Substitutions in a nanobody designed against a chlamydial DM2 domain-containing protein

The target is a DM2 domain-containing protein from Chlamydiia, and the sequence shown may be a single domain of it.

Target sequence: MPPKKLSPVLQAVVGAEELPRGQVVKKLWEYIKANNLQDPSNKRMIVPDDKLAAVFEQSEPLEMFQLVRVINKHIESG

The site combines helical target residues (Pro8, Val9, Ala12, Asp50, Lys51, Ala54, Lys73, His74) with loops that include Ser7, Glu57 to Glu60, and Ile75 to Ser77. The binder is a 116-residue nanobody (VHH), numbered sequentially along its chain rather than by an antibody scheme.

Starting binder: QVQLQESGGGLVQAGGSLRLSCVASGRSISNDRTVWFRQAPGKERKFVAAIRGDSTKYAESVKGRFTISRDNAKNTVHLQMNSLKPEDTAVYYCHSYDYDSREFYWGKGTQVTVSS

Computed backbone of the complex, before any changes:
């Protein structure tokens, strides 16, 4: 998959200006696990820190299957 | 070429009000999800408020003080900021997402400075 430009808020989470979409998802999960952002009582729910809340465009938790939907708004389409 | 231009920033005393505008050119943003972010010096961009259609969302730190709205006739999204605090000092950025083309756009930002 060709690399795509990322918005500044997504860059802050994944640590790169461009990445292939699959790599964005991989880096996003690395960030979530490294920062302990899964709800310990319900690991399907992601409780965002400030950086991830900017990507989510909300402060409320999201279900993990929503992650692709929210990051798509921050990956350049091609 | 689609462009977003923020305006309405400035210097204001704590407790005061400002109204920010994000004017789009090159296409209609009436069906977009439009979001205000802010970035304080040395910090990352943080979510402030979002609007799509009649749906609005706010960061907890601004809820009750800020109001996001849309004026489709002027192709503009506003952020009314009341009861401003020094911690609201930041560059405010407009971001808009087009669900049809799956493109996103950013403005260049407008500075808001709140003195105590």
């Amino acid at each position: 998959m060709p690399p795509k430009k990322l918005s500044p808020v997504l860059q802050a989470v994944v640590g790169a200006e461009e990445l292939p979409r699959g790599q964005v998802v991989k880096k996003l999960w690395e960030y979530i696990k490294a920062n302990n952002l899964q709800d310990p009582s319900n690991k399907r729910m992601i409780v965002p820190d400030d950086k991830l809340a900017a990507v989510f465009e909300q402060s409320e938790p999201l279900e993990m299957f929503q992650l692709v939907r929210v990051i798509n708004k921050h990956i350049e389409s091609g | 070429q689609v462009q977003l231009q923020e305006s309405g920033g400035g210097l204001v005393q704590a407790g005061g009000s400002l109204r920010l505008s994000c004017v789009a050119s090159g296409r209609s943003i009436s069906n977009d999800r439009t979001v205000w972010f802010r970035q304080a010096p040395g910090k990352e961009r943080k979510f402030v408020a979002a609007i799509r259609g009649d749906s609005t969302k706010y960061a907890e730190s601004v809820k009750g003080r800020f109001t996001i709205s849309r004026d489709n006739a002027k192709n503009t999204v506003h952020l009314q900021m009341n009861s401003l605090k020094p911690e609201d000092t930041a560059v405010y950025y407009c971001h808009s997402y087009d669900y049809d083309s799956r493109e996103f756009y950013w403005g260049k930002g407008t500075q808001v400075t709140v003195s105590s």

Initially, the binder's CDR1 faces target Glu57, its CDR3 runs along target Lys73 to Ser77, and its framework covers much of the helical surface. Each design is compared with the template, meaning the best design so far. All structures are computed, and every statement about binding is a prediction from these models, not a measurement.

(1) p.Arg33His, in CDR1, ranks far worse than the starting template. Binder Arg33 forms a salt bridge with target Glu57, hydrogen-bonds to its backbone, and lies against target Lys73 despite their like charges. Histidine is shorter and mostly uncharged, so it probably cannot maintain the grip on Glu57. The variant cannot be placed reliably on the target.

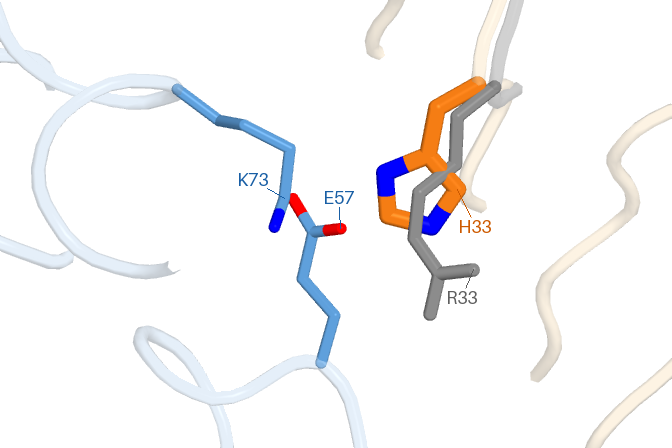
Close-up of p.Arg33His overlaid on the template's pose near target Glu57 and Lys73, with the old side chain gray, the new one orange and target residues blue. Dashes in these pictures mark polar contacts in a single prediction; the text counts only contacts that most of the models share.

(2) p.Tyr99Trp, in CDR3, is predicted to be strongly deleterious. Binder Tyr99 only grazes target Lys73, yet tryptophan leaves the model without a dependable binding mode. So faint a contact does not explain the result, though the larger ring may disturb the loop.

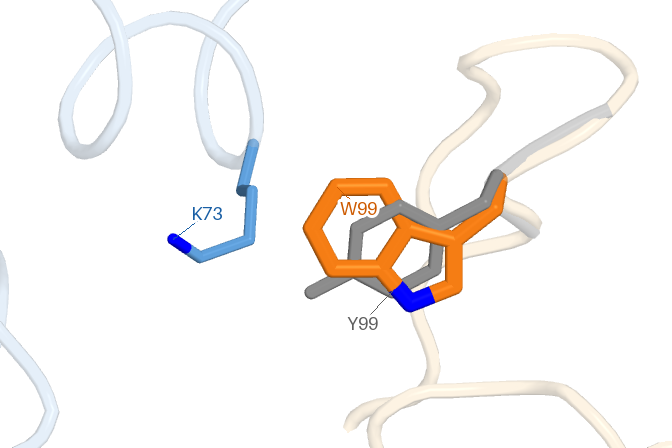
p.Tyr99Trp overlaid on the template's pose, with target Lys73.

(3) p.Tyr97Gln, also in CDR3, gives a poorer predicted binder. Like the tyrosine, glutamine rests against target Lys73, and it adds a hydrogen bond to that residue's backbone. Binder Lys57 also gains contact with target Gln58. However, binder Arg33 loses target Lys73, binder His95 loses target His74, and binder Ser101 loses its backbone hydrogen bond to target Ser77. The ring may support its neighbors in a way that a flexible amide cannot.

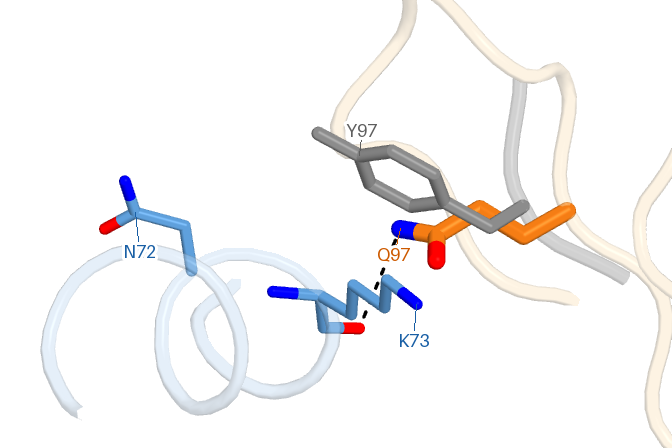
p.Tyr97Gln beside target Asn72 and Lys73.

(4) p.Arg33Gly is predicted to destabilize the complex greatly, and no trustworthy pose emerges. Glycine removes the side chain that pairs with target Glu57 and makes CDR1 more flexible. Ending the close approach to positively charged target Lys73 evidently does not compensate.

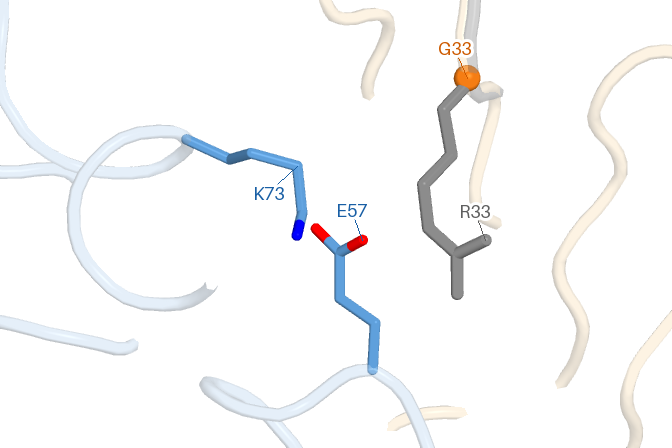
p.Arg33Gly overlaid on the template's pose, with target Glu57 and Lys73.

(5) p.Phe104Thr, in CDR3, is predicted to bind far more weakly. Binder Phe104 nestles among target Ser7, His74, Ile75 and Glu76, where the two ends of the target sequence meet. Threonine is short, branched and polar, and probably leaves this space underfilled. The placement of the variant is uncertain.

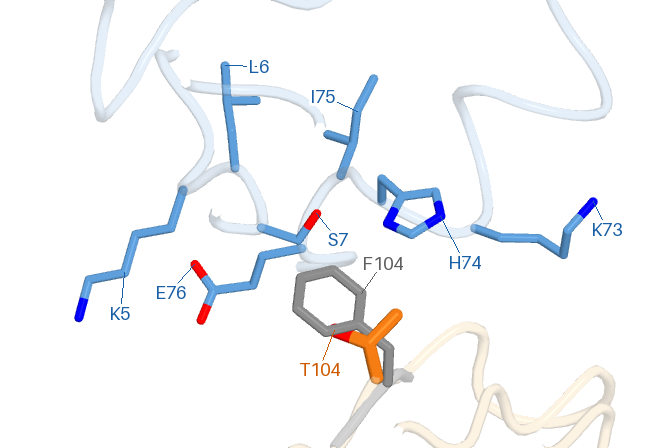
p.Phe104Thr overlaid on the template's pose, among target Ser7 and Lys73 to Glu76.

(6) p.Glu103Asp, in CDR3, is predicted to be beneficial and becomes the template. Both acidic side chains hydrogen-bond to target Ser77, so the contacts alone do not explain the gain. Aspartate is one methylene shorter and may make the same bond with less loss of side-chain freedom.

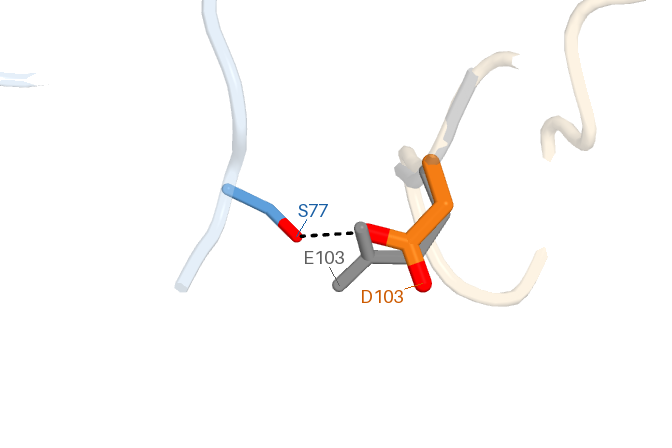
p.Glu103Asp beside target Ser77.

(7) p.Phe104His ranks far worse than the new template, which carries Asp103. Here binder Phe104 contacts target Ser7 and the stretch from Lys73 to Glu76, whereas the histidine variant has no convincing pose. Histidine keeps a flat ring but is smaller and more polar, which suggests that a ring alone is not enough and that nonpolar surface matters.

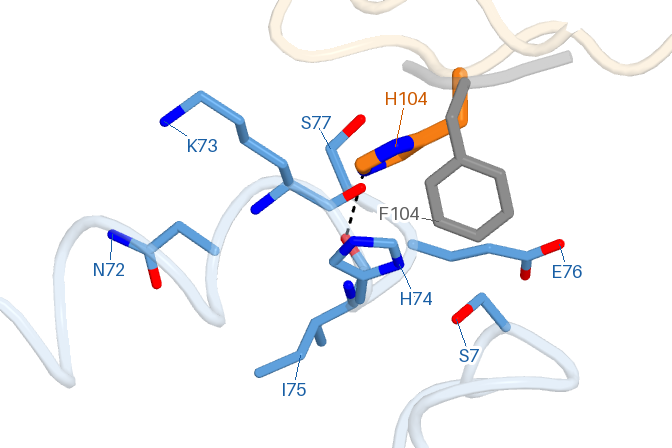
p.Phe104His among target Ser7 and Asn72 to Ser77.

(8) p.Tyr58Pro, in CDR2, yields a much poorer predicted binder that cannot be docked with confidence. Binder Tyr58 makes only glancing contact with target Ser59, too little to account for the loss. Proline removes the ring and a backbone NH while restricting the chain, so the damage may lie within the nanobody.

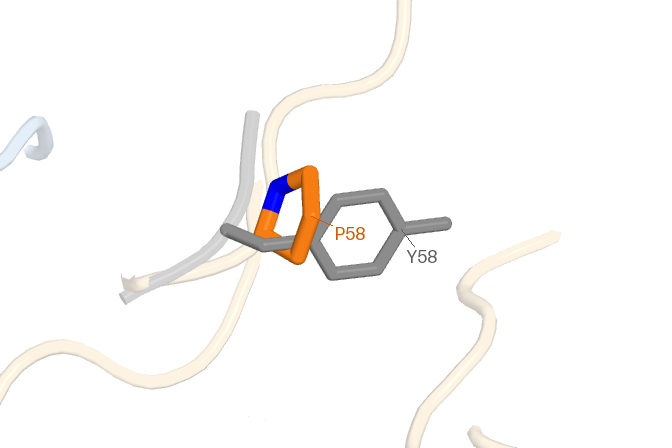
p.Tyr58Pro overlaid on the template's pose, with no target residue close enough to be drawn.

(9) p.Ser101Gly, in CDR3, is predicted to be highly deleterious, and the binding mode is left unresolved. Binder Ser101 hydrogen-bonds to target Ser77 through its backbone, which glycine could in principle also do. The added flexibility or the missing hydroxyl may instead unsettle the loop that presents this backbone.

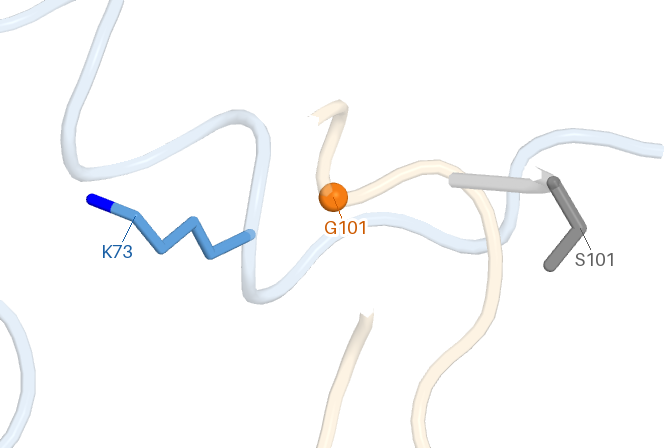
p.Ser101Gly overlaid on the template's pose, with target Lys73.

(10) p.Arg33Asn is predicted to bind much more weakly. Asparagine can donate hydrogen bonds, but it has neither the reach nor the charge that arginine brings to target Glu57. No reliable complex is obtained, suggesting that polarity alone is insufficient here.

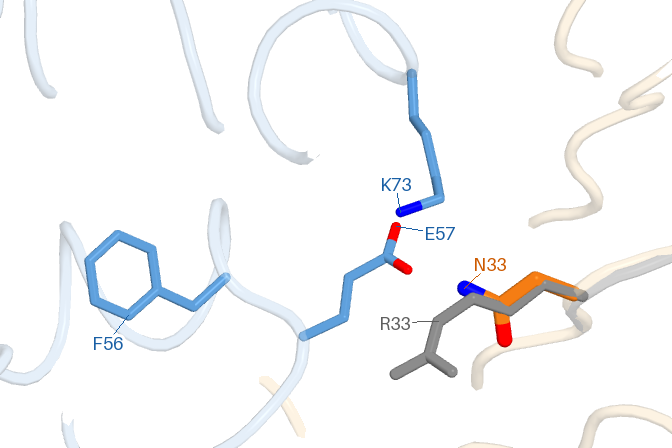
p.Arg33Asn overlaid on the template's pose, with target Phe56, Glu57 and Lys73.

(11) p.Arg33Phe ranks far worse, again without a credible pose. Phenylalanine offers bulk that could lie against target Glu57 and Lys73, but its side chain forms neither a salt bridge nor a hydrogen bond. Small, polar and aromatic replacements all fare badly, which points to arginine's combination of length and positive charge.

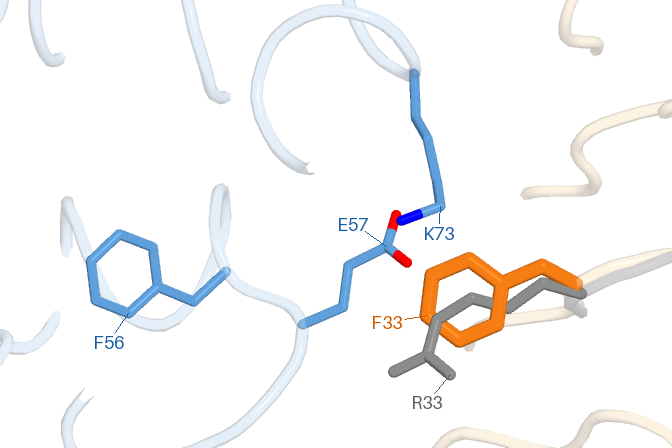
p.Arg33Phe overlaid on the template's pose, with target Phe56, Glu57 and Lys73.

(12) p.Phe104Met is predicted to stabilize the complex, and it joins Asp103 in the template. Methionine retains the contacts with target Ser7, His74, Ile75 and Glu76. It gives up target Lys73, and binder Trp106 no longer reaches target Ser7, so the gain does not come from touching more residues. A flexible nonpolar chain may fit this surface better than a rigid ring. Taken with threonine and histidine, the result suggests a need for hydrophobic bulk rather than aromaticity.

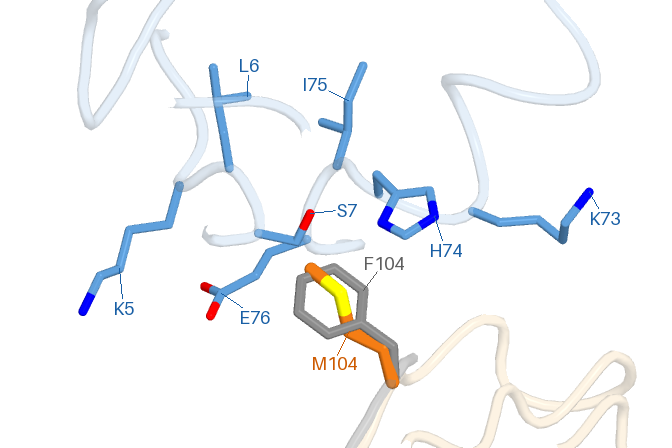
p.Phe104Met among target Ser7 and Lys73 to Glu76.

(13) p.Tyr58Gly is a far poorer predicted binder than this template. The faint contact of binder Tyr58 with target Ser59 disappears, and glycine makes no consistent contact of its own. Farther away, binder Glu44 loses target Ala12, and binder Arg102 loses its backbone hydrogen bond to target Ser77. As with proline, the result suggests that the tyrosine supports the nanobody's shape or orientation.

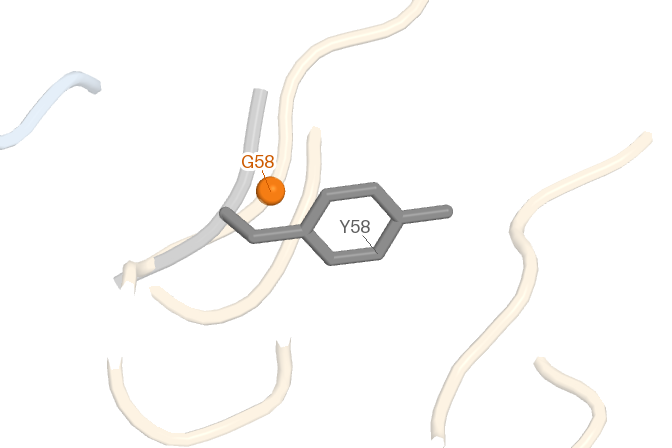
p.Tyr58Gly, with no target residue close enough to be drawn.

(14) p.Asp103Ser is predicted to destabilize the complex severely. Binder Asp103 hydrogen-bonds to target Ser77, while the serine variant finds no well-defined position on the target. A hydroxyl can also form hydrogen bonds, but it is uncharged and has less reach. Since glutamate also makes the bond, a carboxylate seems to matter here, with aspartate the preferred length.

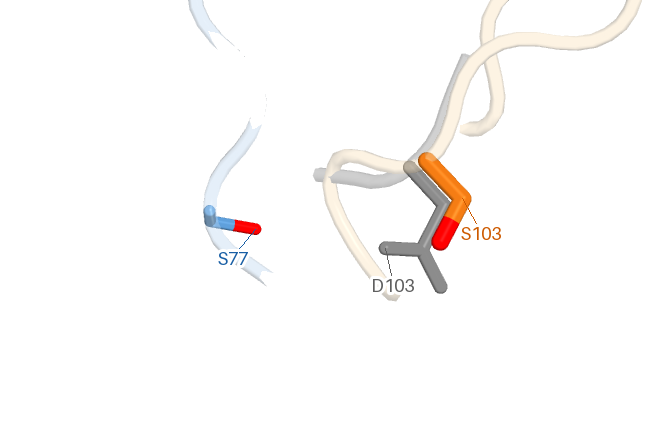
p.Asp103Ser beside target Ser77.

(15) p.Lys57Tyr, in CDR2, ranks far worse. Binder Lys57 lies against target Gln58, in a loop that also carries the acidic Glu57 and Glu60. A flexible, positive side chain plausibly suits that setting better than a bulky neutral ring, although the lysine forms no salt bridge in the model. The variant's pose is too uncertain to separate charge from shape.

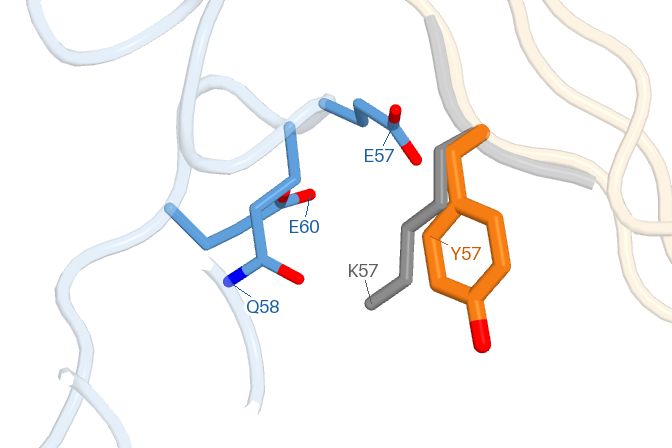
p.Lys57Tyr overlaid on the template's pose, with target Glu57, Gln58 and Glu60.

(16) p.Tyr97Gln, now on the template carrying Asp103 and Met104, is predicted to be strongly deleterious. Glutamine again touches target Lys73 and hydrogen-bonds to its backbone. Binder Ser101 regains a backbone hydrogen bond to target Ser77, and binder Arg102 settles against the same residue. In exchange, binder Arg33 loses its hydrogen bond to the backbone of target Glu57, binder Glu44 loses target Ala12, and binder Lys57 loses target Gln58. In both backgrounds, the new local bond comes with losses elsewhere, suggesting that the tyrosine helps seat the binder as a whole.

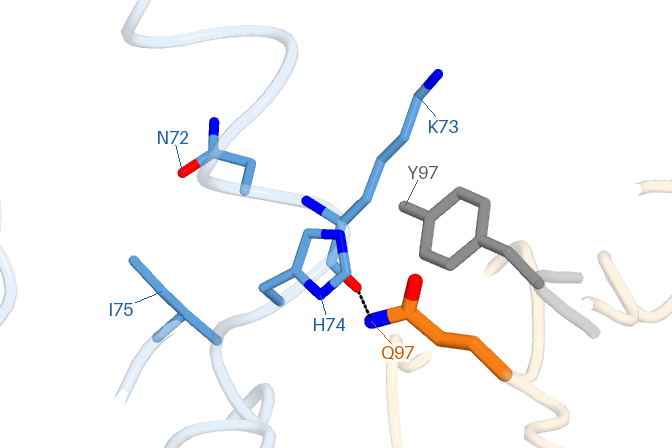
p.Tyr97Gln beside target Asn72 to Ile75.

The best design overall is design 12, p.Glu103Asp/p.Phe104Met. It ranks far better than the starting nanobody, although confidence in its predicted interface is only moderate.

Final binder: QVQLQESGGGLVQAGGSLRLSCVASGRSISNDRTVWFRQAPGKERKFVAAIRGDSTKYAESVKGRFTISRDNAKNTVHLQMNSLKPEDTAVYYCHSYDYDSRDMYWGKGTQVTVSS

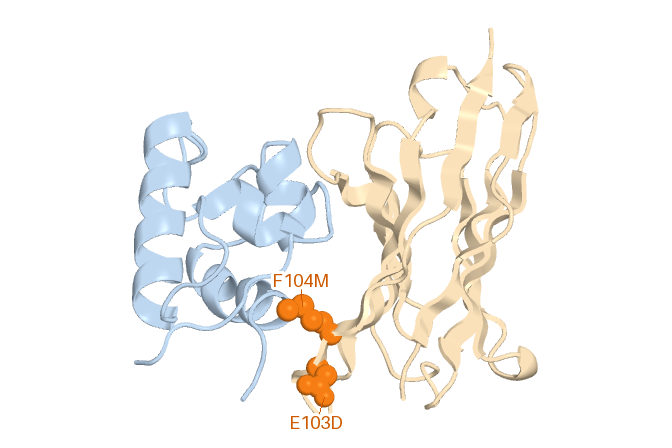
The whole final complex, with the target pale blue, the binder pale orange and the side chains that differ from the start as orange spheres.

Against this target, the predictions favor a binder that holds both the Glu57 loop and the Lys73 to Ser77 stretch. Binder position 33 calls for arginine, whose long, positive side chain engages both the carboxylate and the backbone of target Glu57. In CDR3, the models prefer a short acid at 103 for target Ser77, and a sizable, flexible nonpolar residue at 104 for target Ser7, His74, Ile75 and Glu76. They also favor keeping binder Tyr97 and Tyr99 against target Lys73, binder Lys57 against target Gln58, and binder Tyr58 and Ser101 as likely structural supports.

The rest of the modeled interface was not varied, so its preferences are untested. Binder Phe37 covers target Val9 and Ala54, while binder Arg45 and Trp106 meet target Pro8. Binder Glu44 touches target Ala12 and Lys51, and binder Lys46 forms a salt bridge with target Asp50. Binder Val35 and Phe47 flank target Glu57, and the backbone of binder Arg102 bonds to target Ser77.

The predictions disfavor removing the charge at binder positions 33, 57 or 103, placing smaller polar residues at 104, enlarging the ring at 99, and introducing glycine at 58 or 101 or proline at 58. They also argue against trading the ring at 97 for an extra hydrogen bond, or assuming that a residue with little target contact is free to change.